# Reading a nanobody interface on ribosomal protein uL22

A phenylalanine at the end of a helix stands out in this site on uL22, a large ribosomal subunit protein from Gammaproteobacteria. Beside it, a short loop leads into another helix. The binder is a nanobody, and every structure and binding effect described here is a computational prediction, not a measurement.

Target sequence: MEVSARLRYARISTRKTRLAADMIRGRHVEEAANALAFTPRRAAQLLGKVLNSAIANAQTNFGADIDELYVSKVLVDEAKPFRRYRARARGRGARILKPQTHVSLTLSDQRGSGWDSEEDES

Starting nanobody: QVQLAESGGGLVQAGGSLRLSCAASGRTSGLGSIGWFRQAPGKERDFVAGIDRSSGKTYYADSVKGRFTITRDNYKNTLYLQMDSLKPEDTAVYYCKGLEYNEASDDYDEVWGQGTLVTVSS

Structure prediction before any mutation:
Amino acid sequence: MEVSARLRYARISTRKTRLAADMIRGRHVEEAANALAFTPRRAAQLLGKVLNSAIANAQTNFGADIDELYVSKVLVDEAKPFRRYRARARGRGARILKPQTHVSLTLSDQRGSGWDSEEDES
Amino acid sequence: QVQLAESGGGLVQAGGSLRLSCAASGRTSGLGSIGWFRQAPGKERDFVAGIDRSSGKTYYADSVKGRFTITRDNYKNTLYLQMDSLKPEDTAVYYCKGLEYNEASDDYDEVWGQGTLVTVSS
Repeated sequence: MEVSARLRYARISTRKTRLAADMIRGRHVEEAANALAFTPRRAAQLLGKVLNSAIANAQTNFGADIDELYVSKVLVDEAKPFRRYRARARGRGARILKPQTHVSLTLSDQRGSGWDSEEDES
Repeated sequence: QVQLAESGGGLVQAGGSLRLSCAASGRTSGLGSIGWFRQAPGKERDFVAGIDRSSGKTYYADSVKGRFTITRDNYKNTLYLQMDSLKPEDTAVYYCKGLEYNEASDDYDEVWGQGTLVTVSS
């Protein structure tokens, strides 16, 4: 079973978000949620909300056992920055590009890395 | 700025119980996740239990699940850790930690208390 959650166009830096994602990739969901909850980074707090949403969906929609869930995938991509033109009077012609980020997070209850369930019979 | 002060530590026999308190003072409205960490001699600080303020979820380290209970009294701005069935391995300095949102940086600051010693004798 896999459950995914996404956050698109988050107004946070991609670099900071990748650092938070690295903390949780491959970890059990309770450990991951705890690590994010106590990390003093806004990106970690946002990623924690995405993670908690995915956990809730897994439990509600699939009856998943939280003790078996782990973070199987976290993808962090740059999104188009957003521009602010409205700060004209003080900055006269200043344009500000605000970074934005896409985040995709997947939970799984299938332990073990990869599908080398094959002892090569396929 | 939030300040945290622990109390309630002491000497207790194995199998006994103890309740730690962490009083928060100052601008507590900006306080997010809050929890307990402990540091045994010669070791790093380890997570014990915590509460995510936004979701209200509680988290426990595996070593204390079923024995420790974290609660929060919002009227007194106080976090409690009820420790039951104490073991000699629980001997450590227990620290209260919180995250405080900083509007200037749009990020979080760590806030730590001074710690309270818990000794569990055989």

Numbering runs sequentially along each chain, not by an antibody scheme. At the start, the nanobody's framework residues F37 and F47 lie against the target's phenylalanine, F38, while CDR3 covers the target's P40 to R42. Each variant makes one swap in the running best and is compared with it.

## 1. D107G

Is predicted binding enhanced by D107G? No, it is diminished. In CDR3, D107 rests against the target's R41 and hydrogen-bonds to the backbone of R42. Glycine has no side chain to offer this basic patch and may also loosen the loop. The variant cannot be placed reliably on the target, and D107 stays.

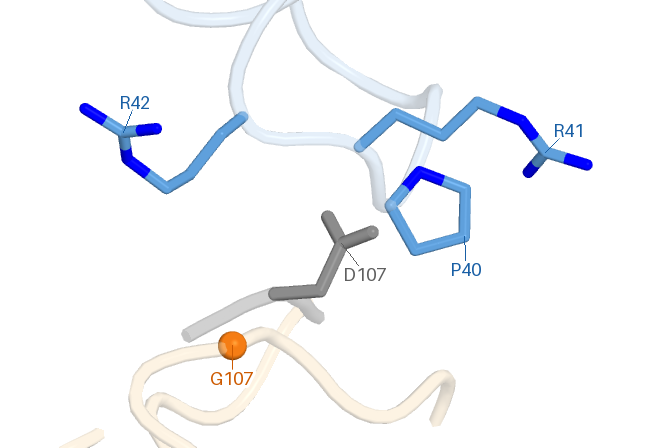
D107G beside the target's P40, R41 and R42, with the old side chain in gray, the new in orange and target residues in blue. Only one of the repeated predictions is pictured each time, with dashes for its possible hydrogen bonds; only those that persist from model to model count as bonds in the text.

## 2. K97V

Does K97V represent a predicted improvement? No, a large regression. K97 in CDR3 lies against the target's F38 and hydrogen-bonds to its backbone. Valine is short and has no side-chain donor, which probably explains why no dependable binding arrangement emerges.

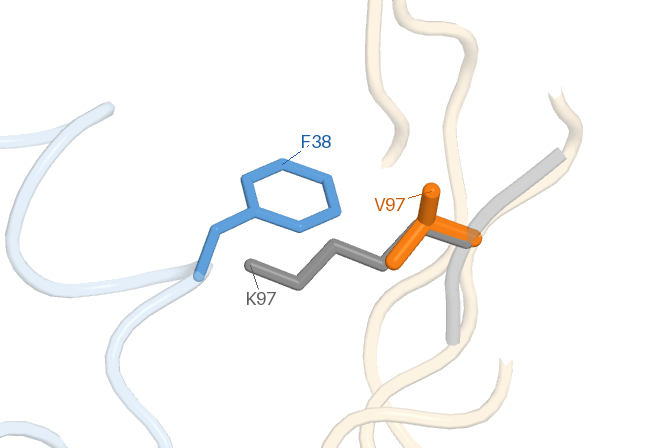
K97V, overlaid on the earlier design's pose, near the target's F38.

## 3. Y59E

Does Y59E do anything to predicted binding? Yes, it weakens it greatly. Y59 in CDR2 covers the target's A33 and N34. Glutamate puts a charge, likely unwelcome, where a ring meets an uncharged helix surface, and the variant's position on the target becomes uncertain.

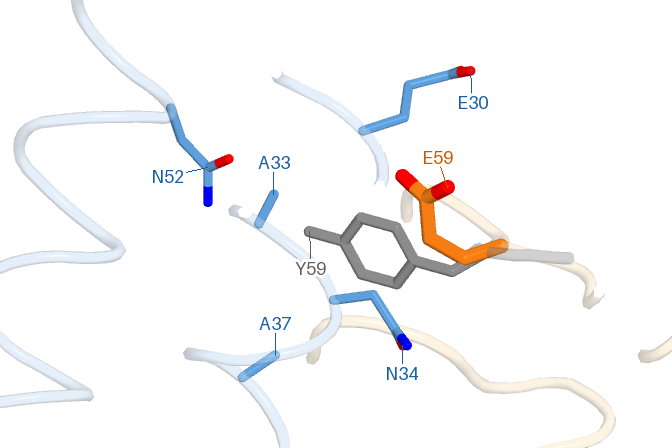
Y59E with the target's E30, A33, N34, A37 and N52.

## 4. D52E

Is D52E a gain or a loss for predicted binding? Seemingly a gain. In CDR2, D52 only grazes the target's N52, whereas the longer glutamate just reaches its oppositely charged K49.

Nearby, the binder's K57 now meets the target's N52, Y59 extends onto A37, and the Y60 backbone hydrogen-bonds to N34. The benefit may come from this closer fit around CDR2. The variant becomes the running best.

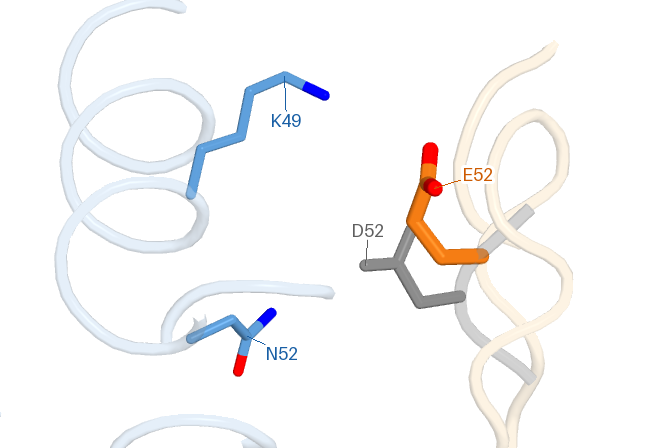
D52E with the target's K49 and N52.

## 5. E52Y

If E52Y is introduced, does predicted binding go down? Yes, it drops. Tyrosine trades a light touch on the target's K49 for packing against A37, G48 and N52, and the binder's S33 and K97 add packing on A37 and F38, respectively.

However, Y59 loses A37 and Y60 loses its hydrogen bond to N34. The bulky ring may unsettle these neighbours, and it removes a charge that complements K49. E52 stays.

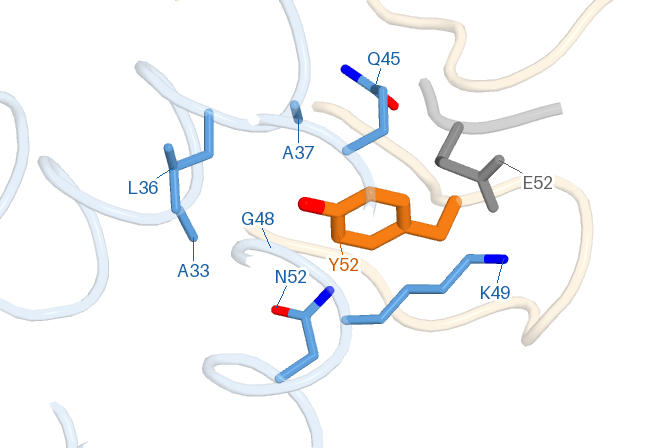
E52Y among the target's A33, L36, A37, Q45, G48, K49 and N52.

## 6. L99Y

Is binding expected to be enhanced by L99Y? No, it is sharply diminished. L99 in CDR3 nestles against the target's F38 and P40, a good nonpolar match. Tyrosine may be too large or rigid for this spot, and the modelled complex becomes unreliable.

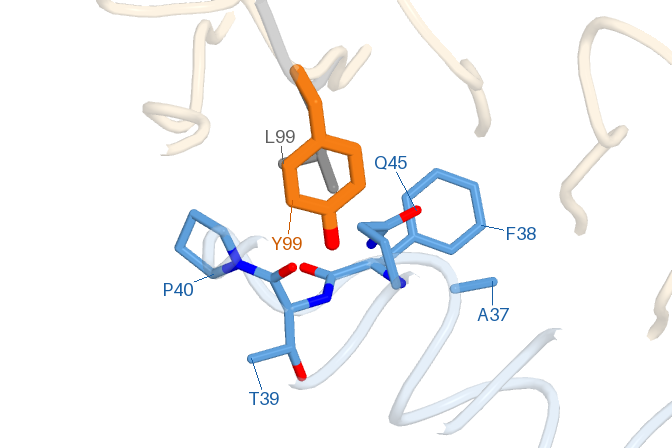
L99Y, overlaid on the earlier design's pose, with the target's A37 to P40 and Q45.

## 7. S33N

Does S33N represent an improvement in modelled binding? Yes, an improvement. At this CDR1 position, asparagine keeps serine's hydrogen bond to the target's A37 backbone and its packing on F38, then adds a hydrogen bond to Q45. The longer amide plausibly helps by bridging two helices. The binder's Y59 also gains contact with F38, and N33 joins E52 in the running best.

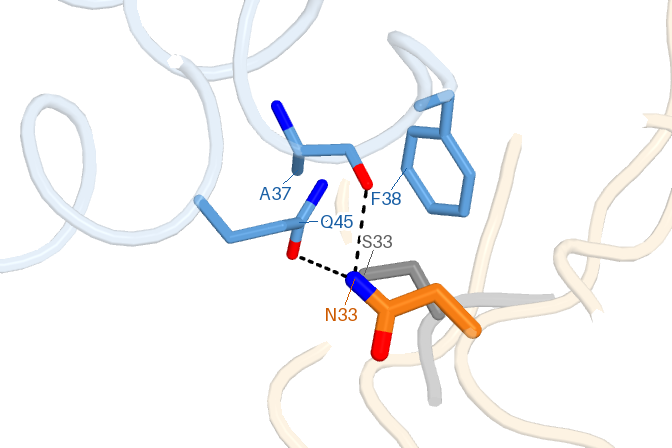
S33N with the target's A37, F38 and Q45.

## 8. G30R

Does G30R do anything to computed binding? Not really, it is about neutral. Neither glycine nor arginine at this CDR1 position makes lasting contact with the target, so the added charge apparently finds no partner. G30 stays.

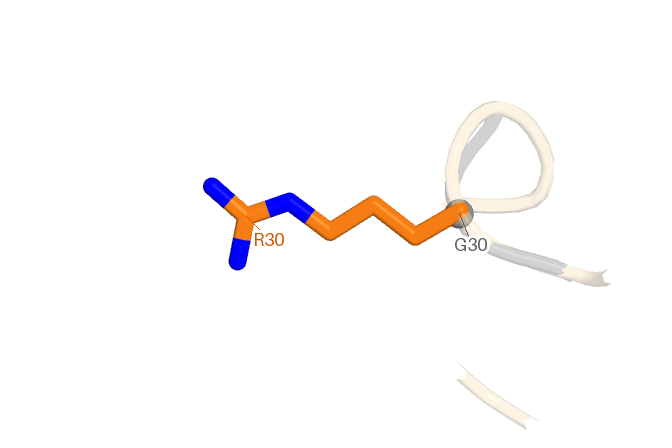
G30R, with no target residue close enough to draw.

## 9. L99G

Is L99G a predicted gain or loss? Seemingly a heavy loss. The binder's L99 now rests on the target's F38, T39 and P40. Glycine strips away that packing, leaving no trustworthy model of the complex. Together with the tyrosine result, this suggests that the spot needs filling by a side chain of about leucine's size.

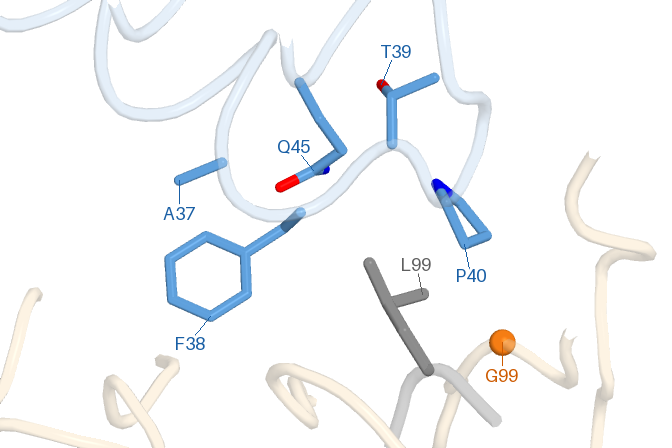
L99G with the target's A37 to P40 and Q45.

## 10. Y59W

With Y59W, does predicted binding go down? Yes, it drops. Tryptophan keeps tyrosine's contacts with the target's A33, N34 and A37 but misses F38, and the binder's Y60 loses its hydrogen bond to N34.

Elsewhere, the binder's D106 gains packing on R42, and D62 moves away from the target's like-charged E31. These apparent benefits do not compensate, perhaps because the larger ring fits the helix poorly. Y59 stays.

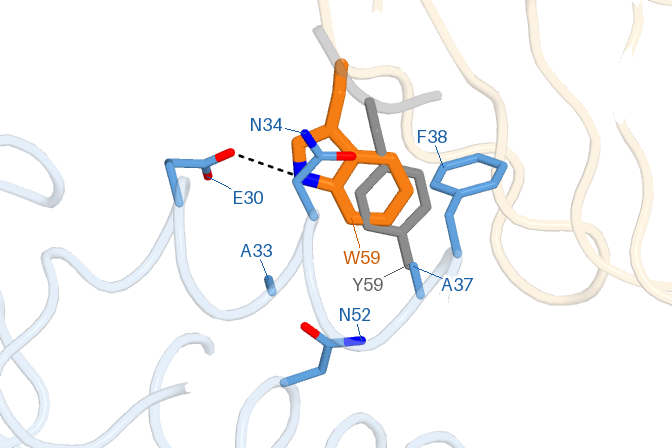
Y59W with the target's E30, A33, N34, A37, F38 and N52.

## 11. I51L

Is modelled binding enhanced by I51L? Yes, it is enhanced. Both side chains at this CDR2 position only brush the target's F38, so direct contact does not explain the gain. The binder's D106 gains packing on R42 and D62 moves away from the target's E31, hinting at a subtle repositioning. L51 joins N33 and E52 in the running best.

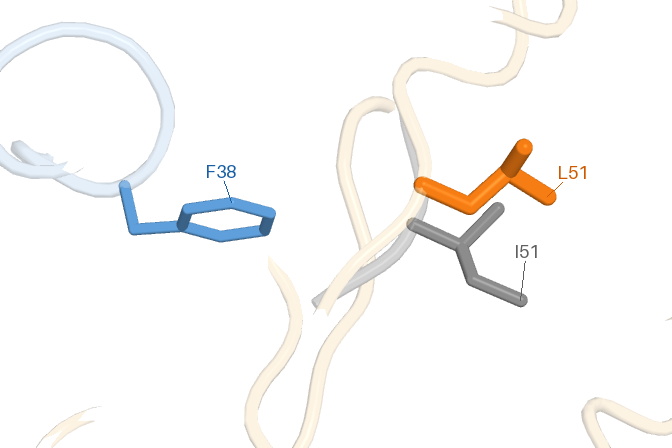
I51L near the target's F38.

## 12. T58I

Does T58I represent a predicted improvement? No, binding comes out about the same. Neither residue at this CDR2 position consistently touches the target. The binder's E52 forms a salt bridge with the target's K49 in the running best, and the variant loses it without evident cost. T58 stays.

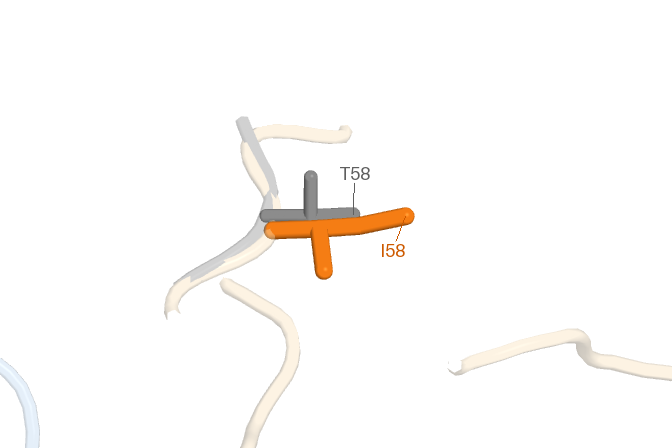
T58I, with no target residue within drawing range.

## 13. S105T

Does S105T do anything to expected binding? Not really, it is roughly neutral. This CDR3 position has no persistent target contact with or without the extra methyl group. The binder's D62 returns to the vicinity of the target's E31 with no clear penalty. S105 stays.

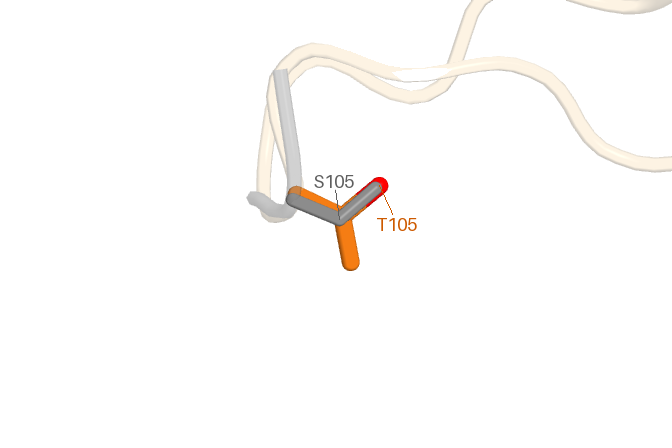
S105T, with no target residue near enough to show.

## 14. K57F

Is K57F a gain or a loss in the predictions? Seemingly a large loss. K57 in CDR2 lies against the target's N52, while phenylalanine finds no stable contact. The binder's E52 also loses its salt bridge, and D106 its packing on R42. A flexible, polar-tipped side chain may suit this spot better than a rigid nonpolar ring.

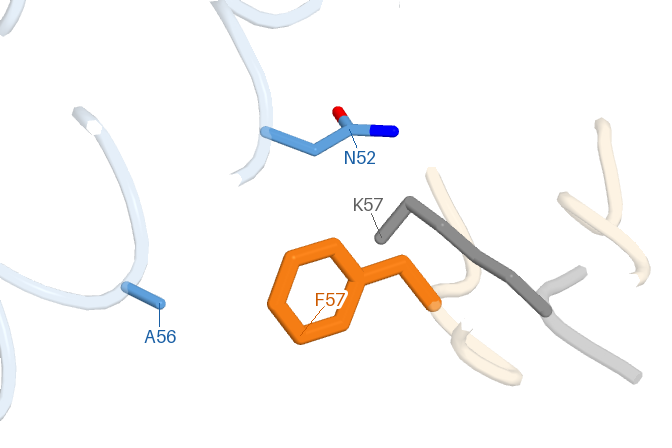
K57F with the target's N52 and A56.

## 15. Y59L

If Y59L is introduced, does computed binding go down? No, it holds roughly steady. In the running best, Y59 covers the target's A33, N34, A37 and F38 and hydrogen-bonds to N52. Leucine only skims N34, A37 and F38, and both the E52 salt bridge and D106 packing disappear.

The contacts do not explain this tolerance, though a medium-sized nonpolar side chain may be enough. Y59 stays.

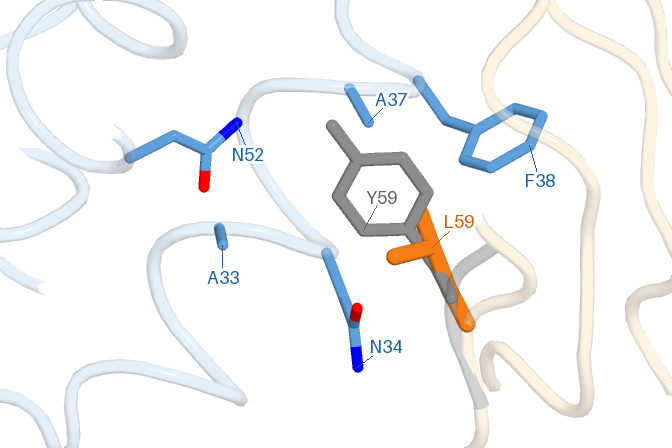
Y59L with the target's A33, N34, A37, F38 and N52.

## 16. N33D

Is predicted binding enhanced by N33D? No, it is greatly diminished. The binder's N33 touches the target's F38 and hydrogen-bonds to Q45 and the A37 backbone. Aspartate has a similar shape but cannot donate a side-chain hydrogen bond to a backbone carbonyl, as both serine and asparagine can. That loss and the added charge may explain why no convincing placement is found.

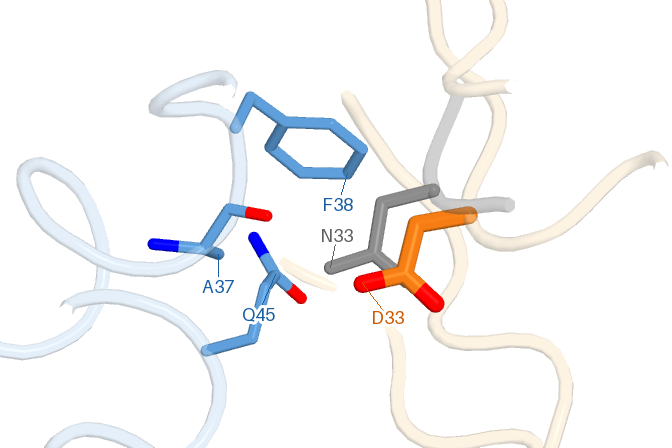
N33D with the target's A37, F38 and Q45.

## 17. Y59T

Does Y59T represent an improvement in computed binding? No, a large regression. Threonine replaces tyrosine's broad packing and its bond to the target's N52 with a hydrogen bond to N34. The binder's E52 exchanges its salt bridge for a hydrogen bond to the target's N52, Y60 loses its bond to N34, and L99 loses T39. Since leucine is tolerated, threonine is probably too short or too polar.

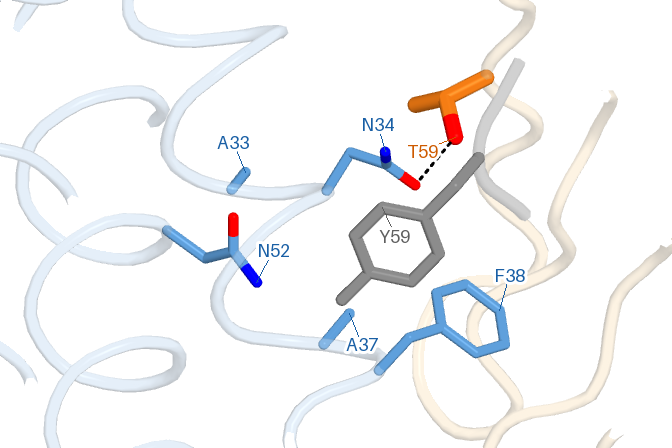
Y59T with the target's A33, N34, A37, F38 and N52.

## What this target wants

The best design overall carries S33N, I51L and D52E. Its predicted binding is far better than the starting design's, and its interface is modelled with confidence.

Final nanobody: QVQLAESGGGLVQAGGSLRLSCAASGRTSGLGNIGWFRQAPGKERDFVAGLERSSGKTYYADSVKGRFTITRDNYKNTLYLQMDSLKPEDTAVYYCKGLEYNEASDDYDEVWGQGTLVTVSS

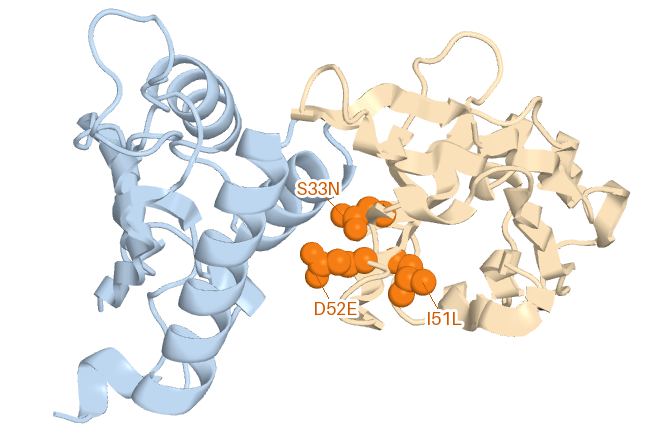
The whole final complex, with the target pale blue, the binder pale orange and side chains that differ from the start as orange spheres.

The predictions favor enclosing the target's F38 with nonpolar surface and bonding to the nearby backbone. In the binder, that means leucine at 99, lysine at 97 and a neutral hydrogen-bond donor at 33, preferably asparagine. Position 59 favors tyrosine and tolerates leucine.

Around this center, they favor leucine at 51, glutamate at 52, lysine at 57 and aspartate at 107. The binder's F37, F47, K65, D106, Y108 and E110 also contact the target, but their preferences are untested. The swaps at 30, 58 and 105 make little predicted difference.

The predictions argue against acids at 33 or 59, against the small replacements tried at 59, 97, 99 and 107, and against introducing the bulky rings tried at 52, 57, 59 and 99.